RelE is a bacterial toxin from a toxin-antitoxin system. The site considered here is a mostly helical stretch near its N-terminus, and the binder is an antibody Fv.

Target sequence: MRCSLISKVKLGEFWERHSDAEDALRDWYNFASKANWKNLVEVQGRYPKAEAVGNFTVFNIKGNKYRLIADINYSRQTIFVKYILSHAEYNKENWKNDPYF

Starting design: VH: QVQLVQSGAEVKKPGASVKVSCKGSGYIFTDRYIHWVRQAPGQRLEWIGEIYPKNGNTKYNQKFKGRVTLTVDISASTAYMELSSLRSEDTAVYYCARQLPQYTARTLLIWGQGTLVTVSS VL: DVVMTQSPLSLPVTPGEPASISCRSSQSLLDSDGDNLLNWYLQKPGQSPQLLIIGASIRASGVPDRFSGSGSGTDFTLKISRVEAEDVGVYYCMQSLPTPFTFGQGTKVEIK

Backbone model:
């Protein structure tokens, strides 16, 4: 799966401010960038708790502490990281106001 | 929270050496490239080199190769730049800067306050 | 070494008006992933440089949306939609594709 530069920047900026997320986000990025996921079931093969919410796929990062919210285009084999949120920010559901939700 | 704090201004004579320190805090020191950049009075910024603290690997601008040495002291979370055989044209403000993680266009996010090095007879 | 050329070198601006700064590289700055390794910095008077734009077009965190970057390959532009007094200083483009990293001459933006 291809990640945009915008997605890579969001990952880097997030773990600059949240250093305890760095290892988990690096692991996610390294796996996702090499993956050939065809559907959510294949995503769940590596990330069993991943779920589709609207048009986005939500991943748990560092257990339940953080959420990575991605727009996955399976036909184009691309991933766009939309948000990386704390548990509290995720529960506010402001990310559902995204025009592509 | 994230800071790079540099050592104080230095006055040196031609032919001497200078060693500027750059102490990092608020992040995992070993996991980020440290770059060194200088700016002579009224001139553009000039990249000197980089070091990766985890393994000590360096790259230098060829202009300075043979005169510049970049090192780190991991236990003190401190990077050093040593410039030898100083000349008057080495008078500049020397900055350390920490790169964003290596996925991100190799950008210099956090800069130290700068260290003025004056070389005069 | 990659030569970075900025224009203009001096840019006096009336507050509230737009500003545009050009940066040209002597070779393409596209990497093997198709990303432009071109960044923009602002050096305010008496301060260290600060990051504005990553990869030609991405605003760094905390940078106001009046700043925008565009361009690809060898030709890049930084725009300020409405210049404010706090925007004064010297703007630099920097390429980070091959070492040594190289900077443009700088564009001094000042209020007239």
């Amino acid at each position: 799966m291809r990640c945009s530069l915008i997605s890579k920047v969001k990952l880097g900026e997030f773990w600059e401010r949240h250093s305890d997320a760095e290892d988990a986000l690096r692991d996610w990025y390294n796996f996702a960038s090499k993956a050939n996921w065809k559907n959510l079931v294949e995503v769940q093969g590596r990330y069993p708790k991943a779920e589709a919410v609207g048009n986005f796929t939500v991943f748990n990062i560092k257990g339940n502490k953080y959420r990575l919210i991605a727009d996955i285009n399976y036909s184009r084999q691309t991933i766009f990281v939309k948000y990386i949120l704390s548990h509290a920010e995720y529960n506010k559901e402001n990310w559902k106001n995204d025009p592509y939700f | 929270q994230v800071q790079l704090v540099q050592s104080g201004a230095e006055v040196k004579k031609p032919g001497a050496s200078v060693k500027v320190s750059c102490k990092g805090s608020g992040y995992i020191f070993t996991d980020r490239y440290i770059h060194w950049v200088r700016q002579a009075p009224g001139q553009r910024l000039e990249w000197i080199g980089e070091i990766y603290p985890k393994n000590g690997n360096t790259k230098y601008n060829q202009k300075f190769k043979g005169r510049v040495t970049l090192t780190v002291d991991i236990s003190a979370s401190t990077a050093y730049m040593e410039l030898s055989s100083l000349r008057s044209e080495d008078t500049a403000v020397y900055y350390c800067a920490r790169q964003l993680p290596q996925y991100t266009a190799r950008t210099l996010l956090i800069w130290g306050q700068g260290t003025l090095v004056t070389v005069s007879s | 070494d990659v030569v970075m050329t900025q224009s203009p070198l001096s840019l006096p601006v009336t507050p509230g008006e737009p500003a545009s700064i050009s940066c040209r590289s002597s070779q393409s700055l596209l990497d093997s992933d198709g990303d432009n390794l071109l960044n923009w910095y602002l050096q305010k008077p008496g301060q260290s440089p600060q990051l504005l734009i990553i990869g030609a077009s991405i605003r760094a965190s905390g940078v106001p949306d009046r700043f925008s970057g565009s361009g690809s390959g060898t030709d890049f532009t930084l725009k300020i939609s409405r210049v404010e007094a706090e925007d004064v200083g010297v703007y630099y483009c920097m390429q980070s594709l091959p070492t040594p990293f190289t900077f443009g001459q700088g564009t001094k933006v000042e209020i007239k």

All structures and binding outcomes here are computer predictions, not measurements. Numbering is sequential along each chain rather than by an antibody scheme. Each step alters the running best, initially the starting design, which the model cannot place reliably on the target.

## Step 1: Heavy-chain 31, light-chain 33

Problem: What does heavy-chain D31E with light-chain D33S do?

Solution: The pair is predicted to diminish binding and is dropped. It lengthens an acid in CDR-H1 and removes one from CDR-L1. Neither design has a dependable pose, so contacts cannot explain the result.

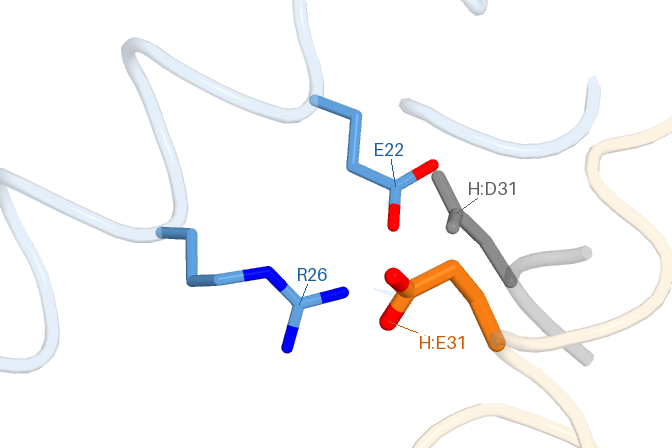
Heavy-chain D31E with target E22 and R26, showing the old side chain in gray, the new in orange and target residues in blue. These views use one predicted model apiece and draw its polar contacts as dashes; a bond that most other predictions lack is treated as absent in the text.

## Step 2: Light-chain 35 and 61

Problem: How does light-chain D35K/S61G fare?

Solution: Predicted binding diminishes, so the start remains the running best. A charge is reversed in CDR-L1 and a side chain removed in CDR-L2, but without a reliable pose the cause stays open.

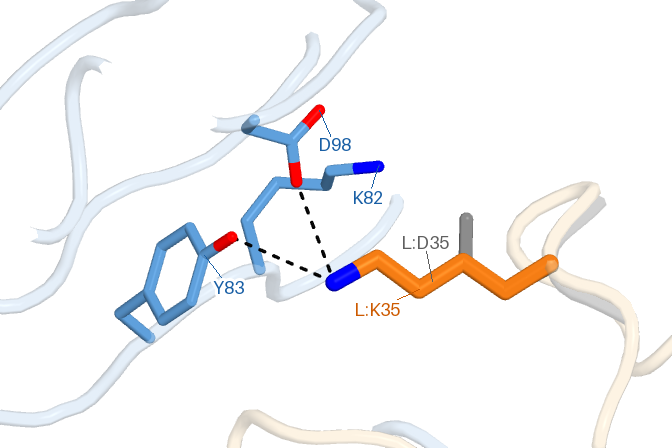
Light-chain D35K with target K82, Y83 and D98, the old binder laid onto the new pose.

## Step 3: Heavy-chain 31

Problem: What follows from heavy-chain D31R?

Solution: It is predicted to boost binding and becomes the running best. A credible pose appears, with the arginine forming salt bridges to target E22 and D23. These acids probably favor a positive partner over aspartate or glutamate, despite the nearby positive charge of target R26.

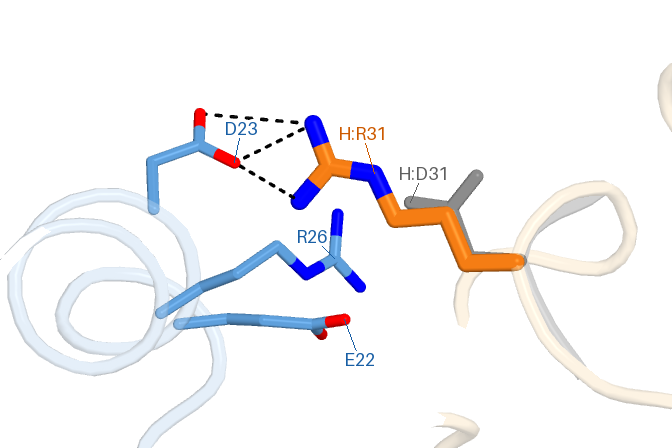
Heavy-chain D31R with target E22, D23 and R26.

## Step 4: Heavy-chain 98 and 105

Problem: What does heavy-chain R98S/A105S do in CDR-H3?

Solution: It is predicted to diminish binding sharply and is discarded. Beforehand, heavy-chain R98 forms a salt bridge with target E16, and heavy-chain A105 grazes target L5. Afterward, the pose is uncertain. Losing the charge pair is a plausible cause, though this step cannot separate the changes.

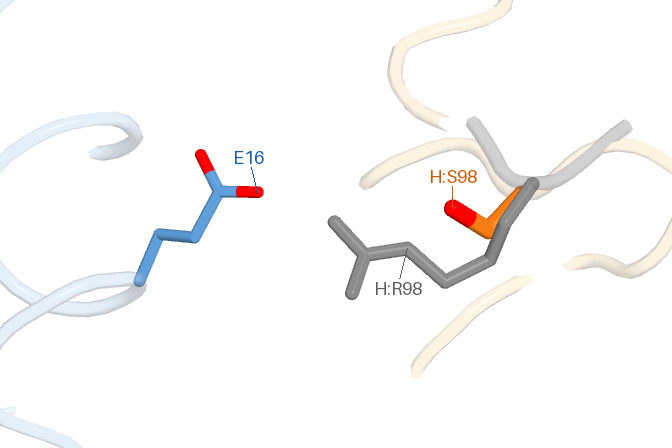
Heavy-chain R98S with target E16.

## Step 5: Heavy-chain 105

Problem: How does heavy-chain A105L compare with the running best?

Solution: A large boost in binding is predicted, and the change is kept. Where alanine only brushes target L5, leucine rests against target L5, K8 and V9, probably filling out a nonpolar patch. Heavy-chain Q102 also gains contact with target K8, while heavy-chain T104 leaves target K8, G12 and W15.

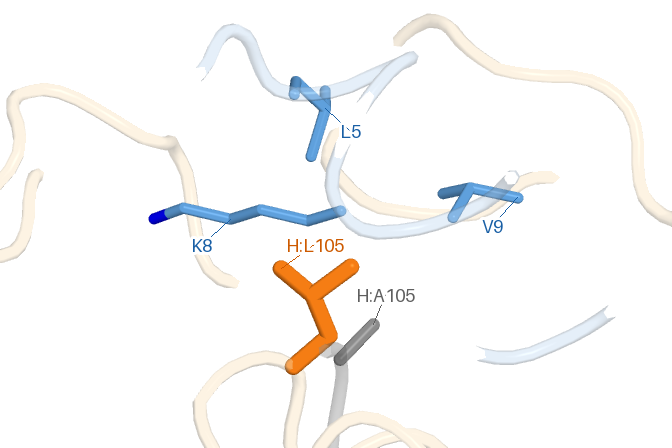
Heavy-chain A105L with target L5, K8 and V9.

## Step 6: Heavy-chain 101

Problem: What happens with heavy-chain P101A in CDR-H3?

Solution: Binding is predicted to diminish, so proline stays. Its ring lies against target G12, W15 and E16; of these, alanine retains only W15, although a backbone hydrogen bond to target R26 survives. Heavy-chain L100 and L109 pick up target E16, apparently without compensating, and light-chain D33 loses its backbone hydrogen bond to target R2.

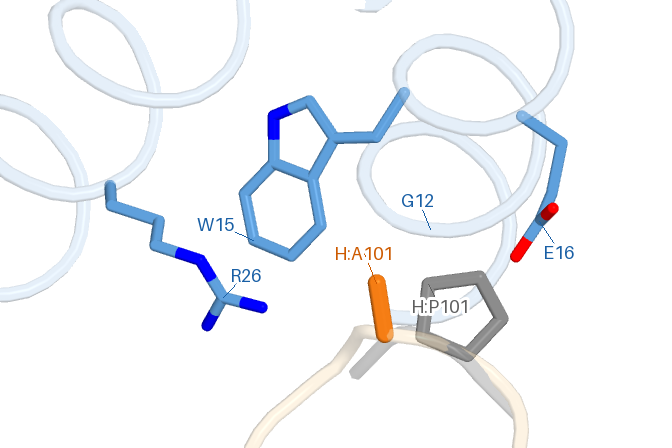
Heavy-chain P101A with target G12, W15, E16 and R26.

## Step 7: Heavy-chain 105

Problem: What is the effect of heavy-chain L105W?

Solution: Tryptophan is predicted to diminish binding greatly, and leucine is retained. The fit against target L5, K8 and V9 gives way to an unreliable pose. The broad, rigid indole may be too large for this space.

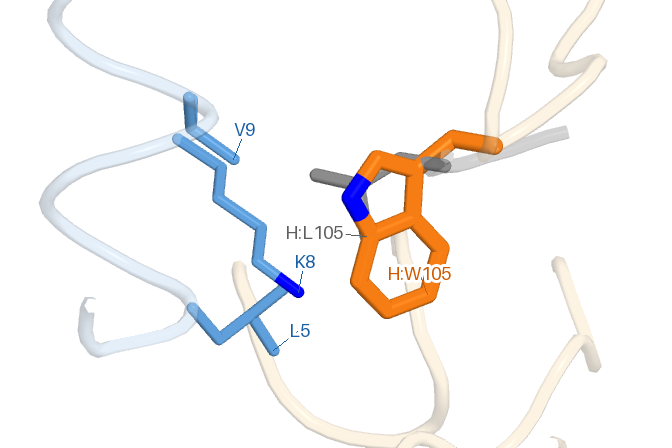
Heavy-chain L105W with target L5, K8 and V9.

## Step 8: Heavy-chain 101

Problem: How does heavy-chain P101T fare?

Solution: Predicted binding diminishes steeply, and the change is dropped. Threonine touches and hydrogen-bonds to target W15 but gives up G12 and E16, which pass to heavy-chain L100 and L109. Heavy-chain R31 loses its salt bridge to target E22, and heavy-chain Y103 its packing against target R26, suggesting a disturbance that spreads.

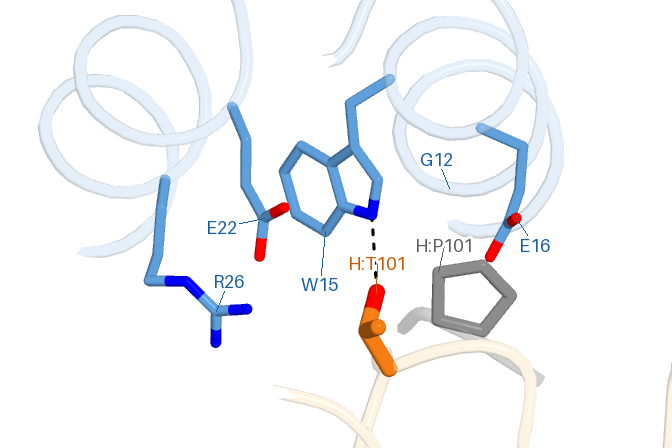
Heavy-chain P101T with target G12, W15, E16, E22 and R26.

## Step 9: Heavy-chain 31

Problem: What does heavy-chain R31H do?

Solution: It is predicted to diminish binding strongly, so arginine remains. Histidine still touches target E22, but the salt bridges to target E22 and D23 vanish. Shorter and mostly uncharged at neutral pH, it likely complements these acids poorly.

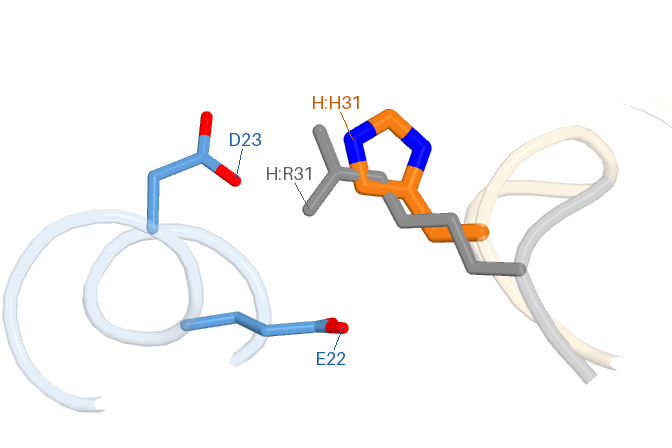
Heavy-chain R31H with target E22 and D23.

## Step 10: Light-chain 33 and 55

Problem: What comes of light-chain D33W/G55I?

Solution: Together they are predicted to diminish binding sharply, and neither is kept. Tryptophan preserves the backbone hydrogen bond to target R2 and meets target S33, but forfeits aspartate's salt bridge to target K8. In CDR-L2, isoleucine presses against target L5, which glycine scarcely reaches. Lost charge pairing, crowding or both could be responsible.

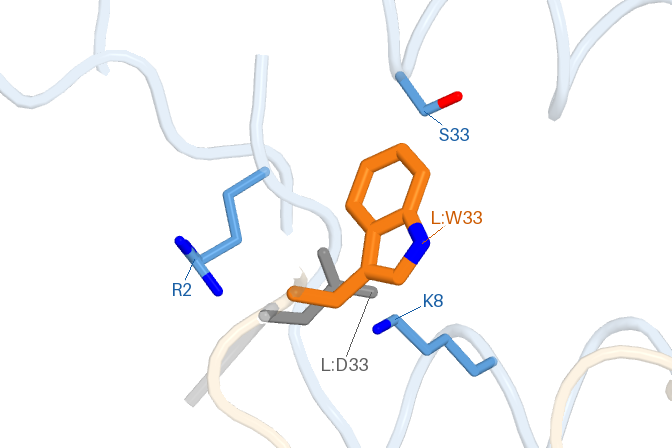
Light-chain D33W with target R2, K8 and S33.

## Step 11: Heavy-chain 98

Problem: What happens with heavy-chain R98N?

Solution: Binding is predicted to diminish greatly, and the running best stands. Neutral asparagine cannot reproduce arginine's salt bridge to target E16, and the model no longer settles on a pose. This single change supports the idea that the charge pair anchors CDR-H3.

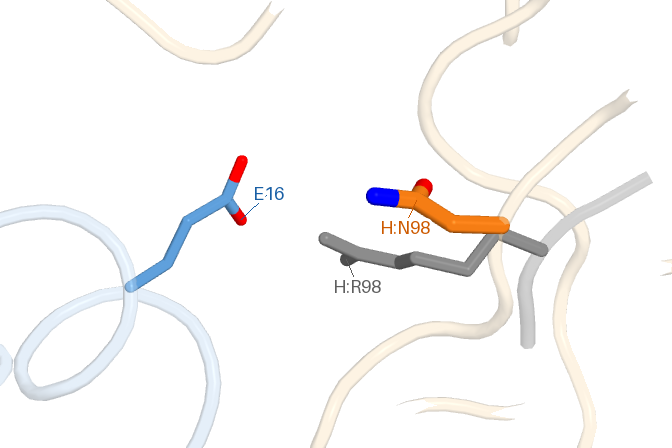
Heavy-chain R98N with target E16.

## Step 12: Heavy-chain 101

Problem: How does heavy-chain P101V compare?

Solution: Valine is predicted to diminish binding heavily and is set aside. It contacts target W15 and E16, but its backbone hydrogen bond goes to E16 instead of R26. Target G12 passes to heavy-chain L100, which joins heavy-chain L109 against target E16. With alanine and threonine also falling short, proline's ring probably supplies both fit and loop shape.

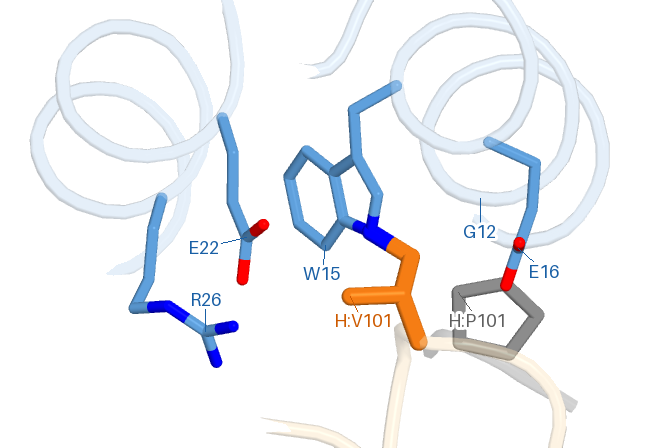
Heavy-chain P101V with target G12, W15, E16, E22 and R26.

## Step 13: Heavy-chain 105

Problem: What follows from heavy-chain L105I?

Solution: Predicted binding diminishes sharply, so leucine stays. Isoleucine merely skims target L5 and misses K8 and V9. Heavy-chain T104 replaces heavy-chain Q102 against target K8, and heavy-chain L109 meets target E16. Since the isomers match in size, branching next to the backbone probably spoils the fit.

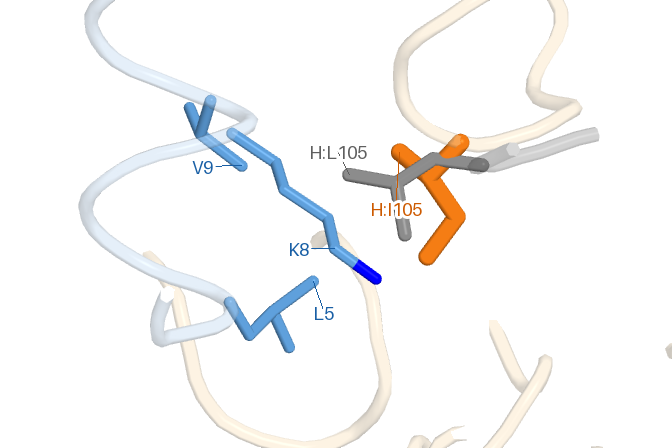
Heavy-chain L105I with target L5, K8 and V9.

## Step 14: Heavy-chain 52 and 100

Problem: What does heavy-chain Y52D/L100G do?

Solution: The pair is predicted to boost binding and is carried forward. Neither position, in CDR-H2 and CDR-H3 respectively, consistently touches the target before or after. Heavy-chain R31 and Q102 gain hydrogen bonds to the backbones of target S19 and K8 respectively, while heavy-chain L105 loses target V9. The benefit may come from loops settling differently, and neither change can be credited alone.

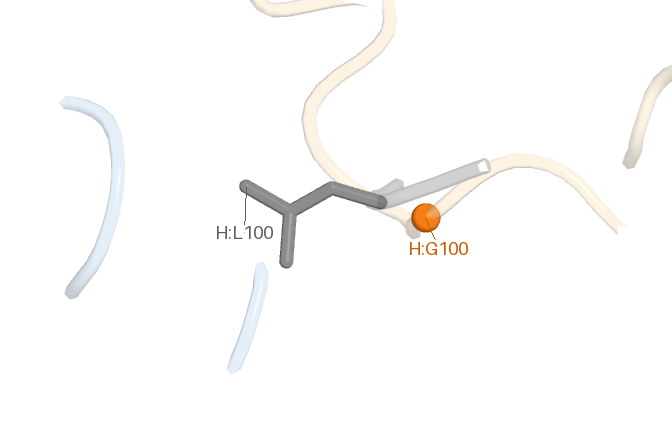
Heavy-chain L100G, with no target residue close enough to draw.

## Step 15: Heavy-chain 32

Problem: What is the effect of heavy-chain R32T in CDR-H1?

Solution: It is predicted to diminish binding greatly and is dropped. Arginine forms salt bridges with target E16 and E22 despite lying near target R26, whereas threonine makes no lasting contact. Heavy-chain R31 also loses its hydrogen bond to target S19. Both reach and charge seem to matter.

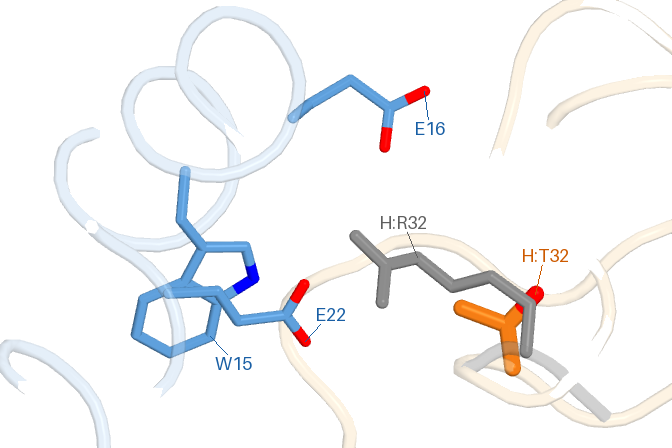
Heavy-chain R32T with target W15, E16 and E22.

## Step 16: Light-chain 55

Problem: How does light-chain G55E fare?

Solution: Binding is predicted to diminish steeply, so glycine remains. Glycine just brushes target L5, and with glutamate no trustworthy pose emerges. A larger, charged side chain is probably hard to accommodate beside that nonpolar residue.

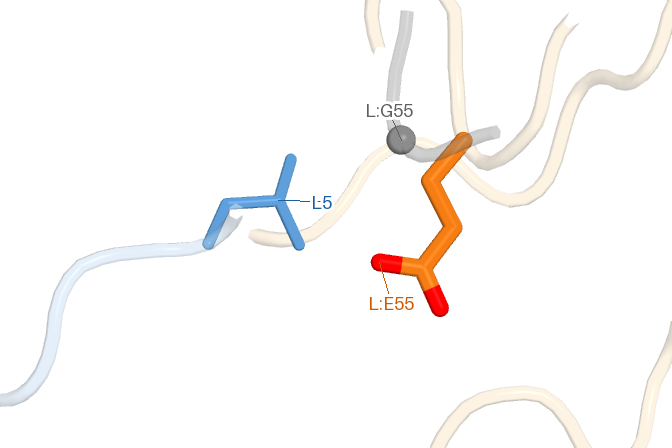
Light-chain G55E with target L5.

## Step 17: Light-chain 58

Problem: What happens with light-chain I58L in CDR-L2?

Solution: Predicted binding is essentially unchanged, and the running best keeps isoleucine. Both side chains cover target L5, I6 and V9, although light-chain D35 loses contact with target L5. This spot appears to accept either hydrophobic shape.

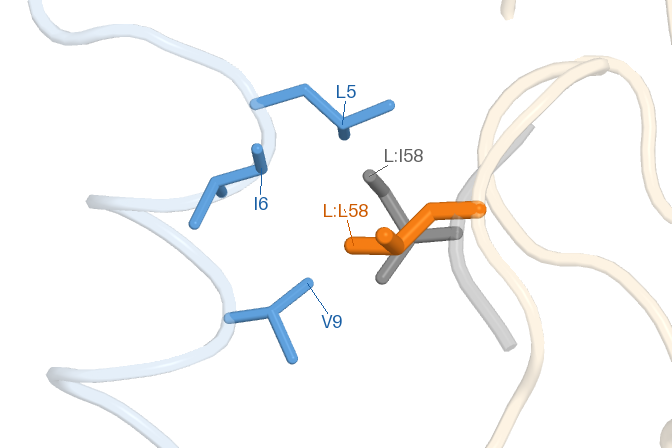
Light-chain I58L with target L5, I6 and V9.

## Step 18: Heavy-chain 102

Problem: What does heavy-chain Q102W do in CDR-H3?

Solution: It is predicted to diminish binding sharply and is discarded. Glutamine lies against target K8 and hydrogen-bonds to its backbone, while tryptophan leaves the pose in doubt. The bulky ring likely cannot match the slender amide's fit.

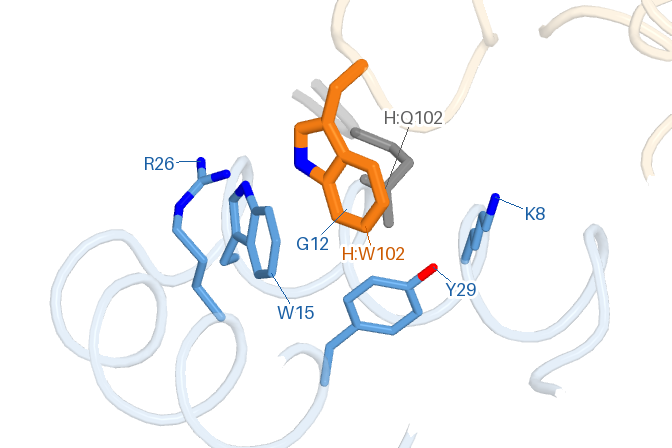
Heavy-chain Q102W with target K8, G12, W15, R26 and Y29.

## The overall best

The best design comes from step 14 and carries heavy-chain D31R/Y52D/L100G/A105L, with the light chain unchanged. It is predicted to bind far better than the start, through a confidently modelled interface.

Final design: VH: QVQLVQSGAEVKKPGASVKVSCKGSGYIFTRRYIHWVRQAPGQRLEWIGEIDPKNGNTKYNQKFKGRVTLTVDISASTAYMELSSLRSEDTAVYYCARQGPQYTLRTLLIWGQGTLVTVSS VL: DVVMTQSPLSLPVTPGEPASISCRSSQSLLDSDGDNLLNWYLQKPGQSPQLLIIGASIRASGVPDRFSGSGSGTDFTLKISRVEAEDVGVYYCMQSLPTPFTFGQGTKVEIK

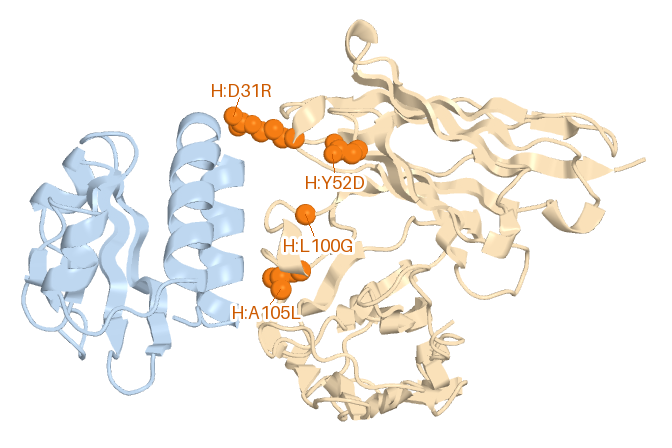
The whole final complex, with the target pale blue, the binder pale orange and side chains that differ from the start as orange spheres.

## What RelE wants from a binder

The predictions favor long, positive side chains facing the target's acids: heavy-chain R31 at target E22 and D23, heavy-chain R32 at target E16 and E22, and heavy-chain R98 at target E16. Conversely, light-chain D33 and D35 pair with target K8, though neither is changed in isolation.

In CDR-H3, they favor exact shapes: heavy-chain P101 against target G12 and E16, heavy-chain Q102 at target K8, and heavy-chain L105 against target L5 and K8. Heavy-chain Y103, never varied, lies against target W15 and R26 and hydrogen-bonds to target N30. Without steady contacts of their own, heavy-chain D52 and G100 are favored as a pair.

The nonpolar patch of target L5, I6 and V9 suits isoleucine or leucine at light-chain 58. The untested framework residue light-chain I54 also meets target V9, and glycine is preferred at light-chain 55.

The predictions argue against replacing the interface arginines with shorter, neutral residues, exchanging the proline at heavy-chain 101, or putting an acid beside target L5. They also disfavor tryptophan at heavy-chain 102 or 105, and at 105 even isoleucine is a poor substitute for leucine.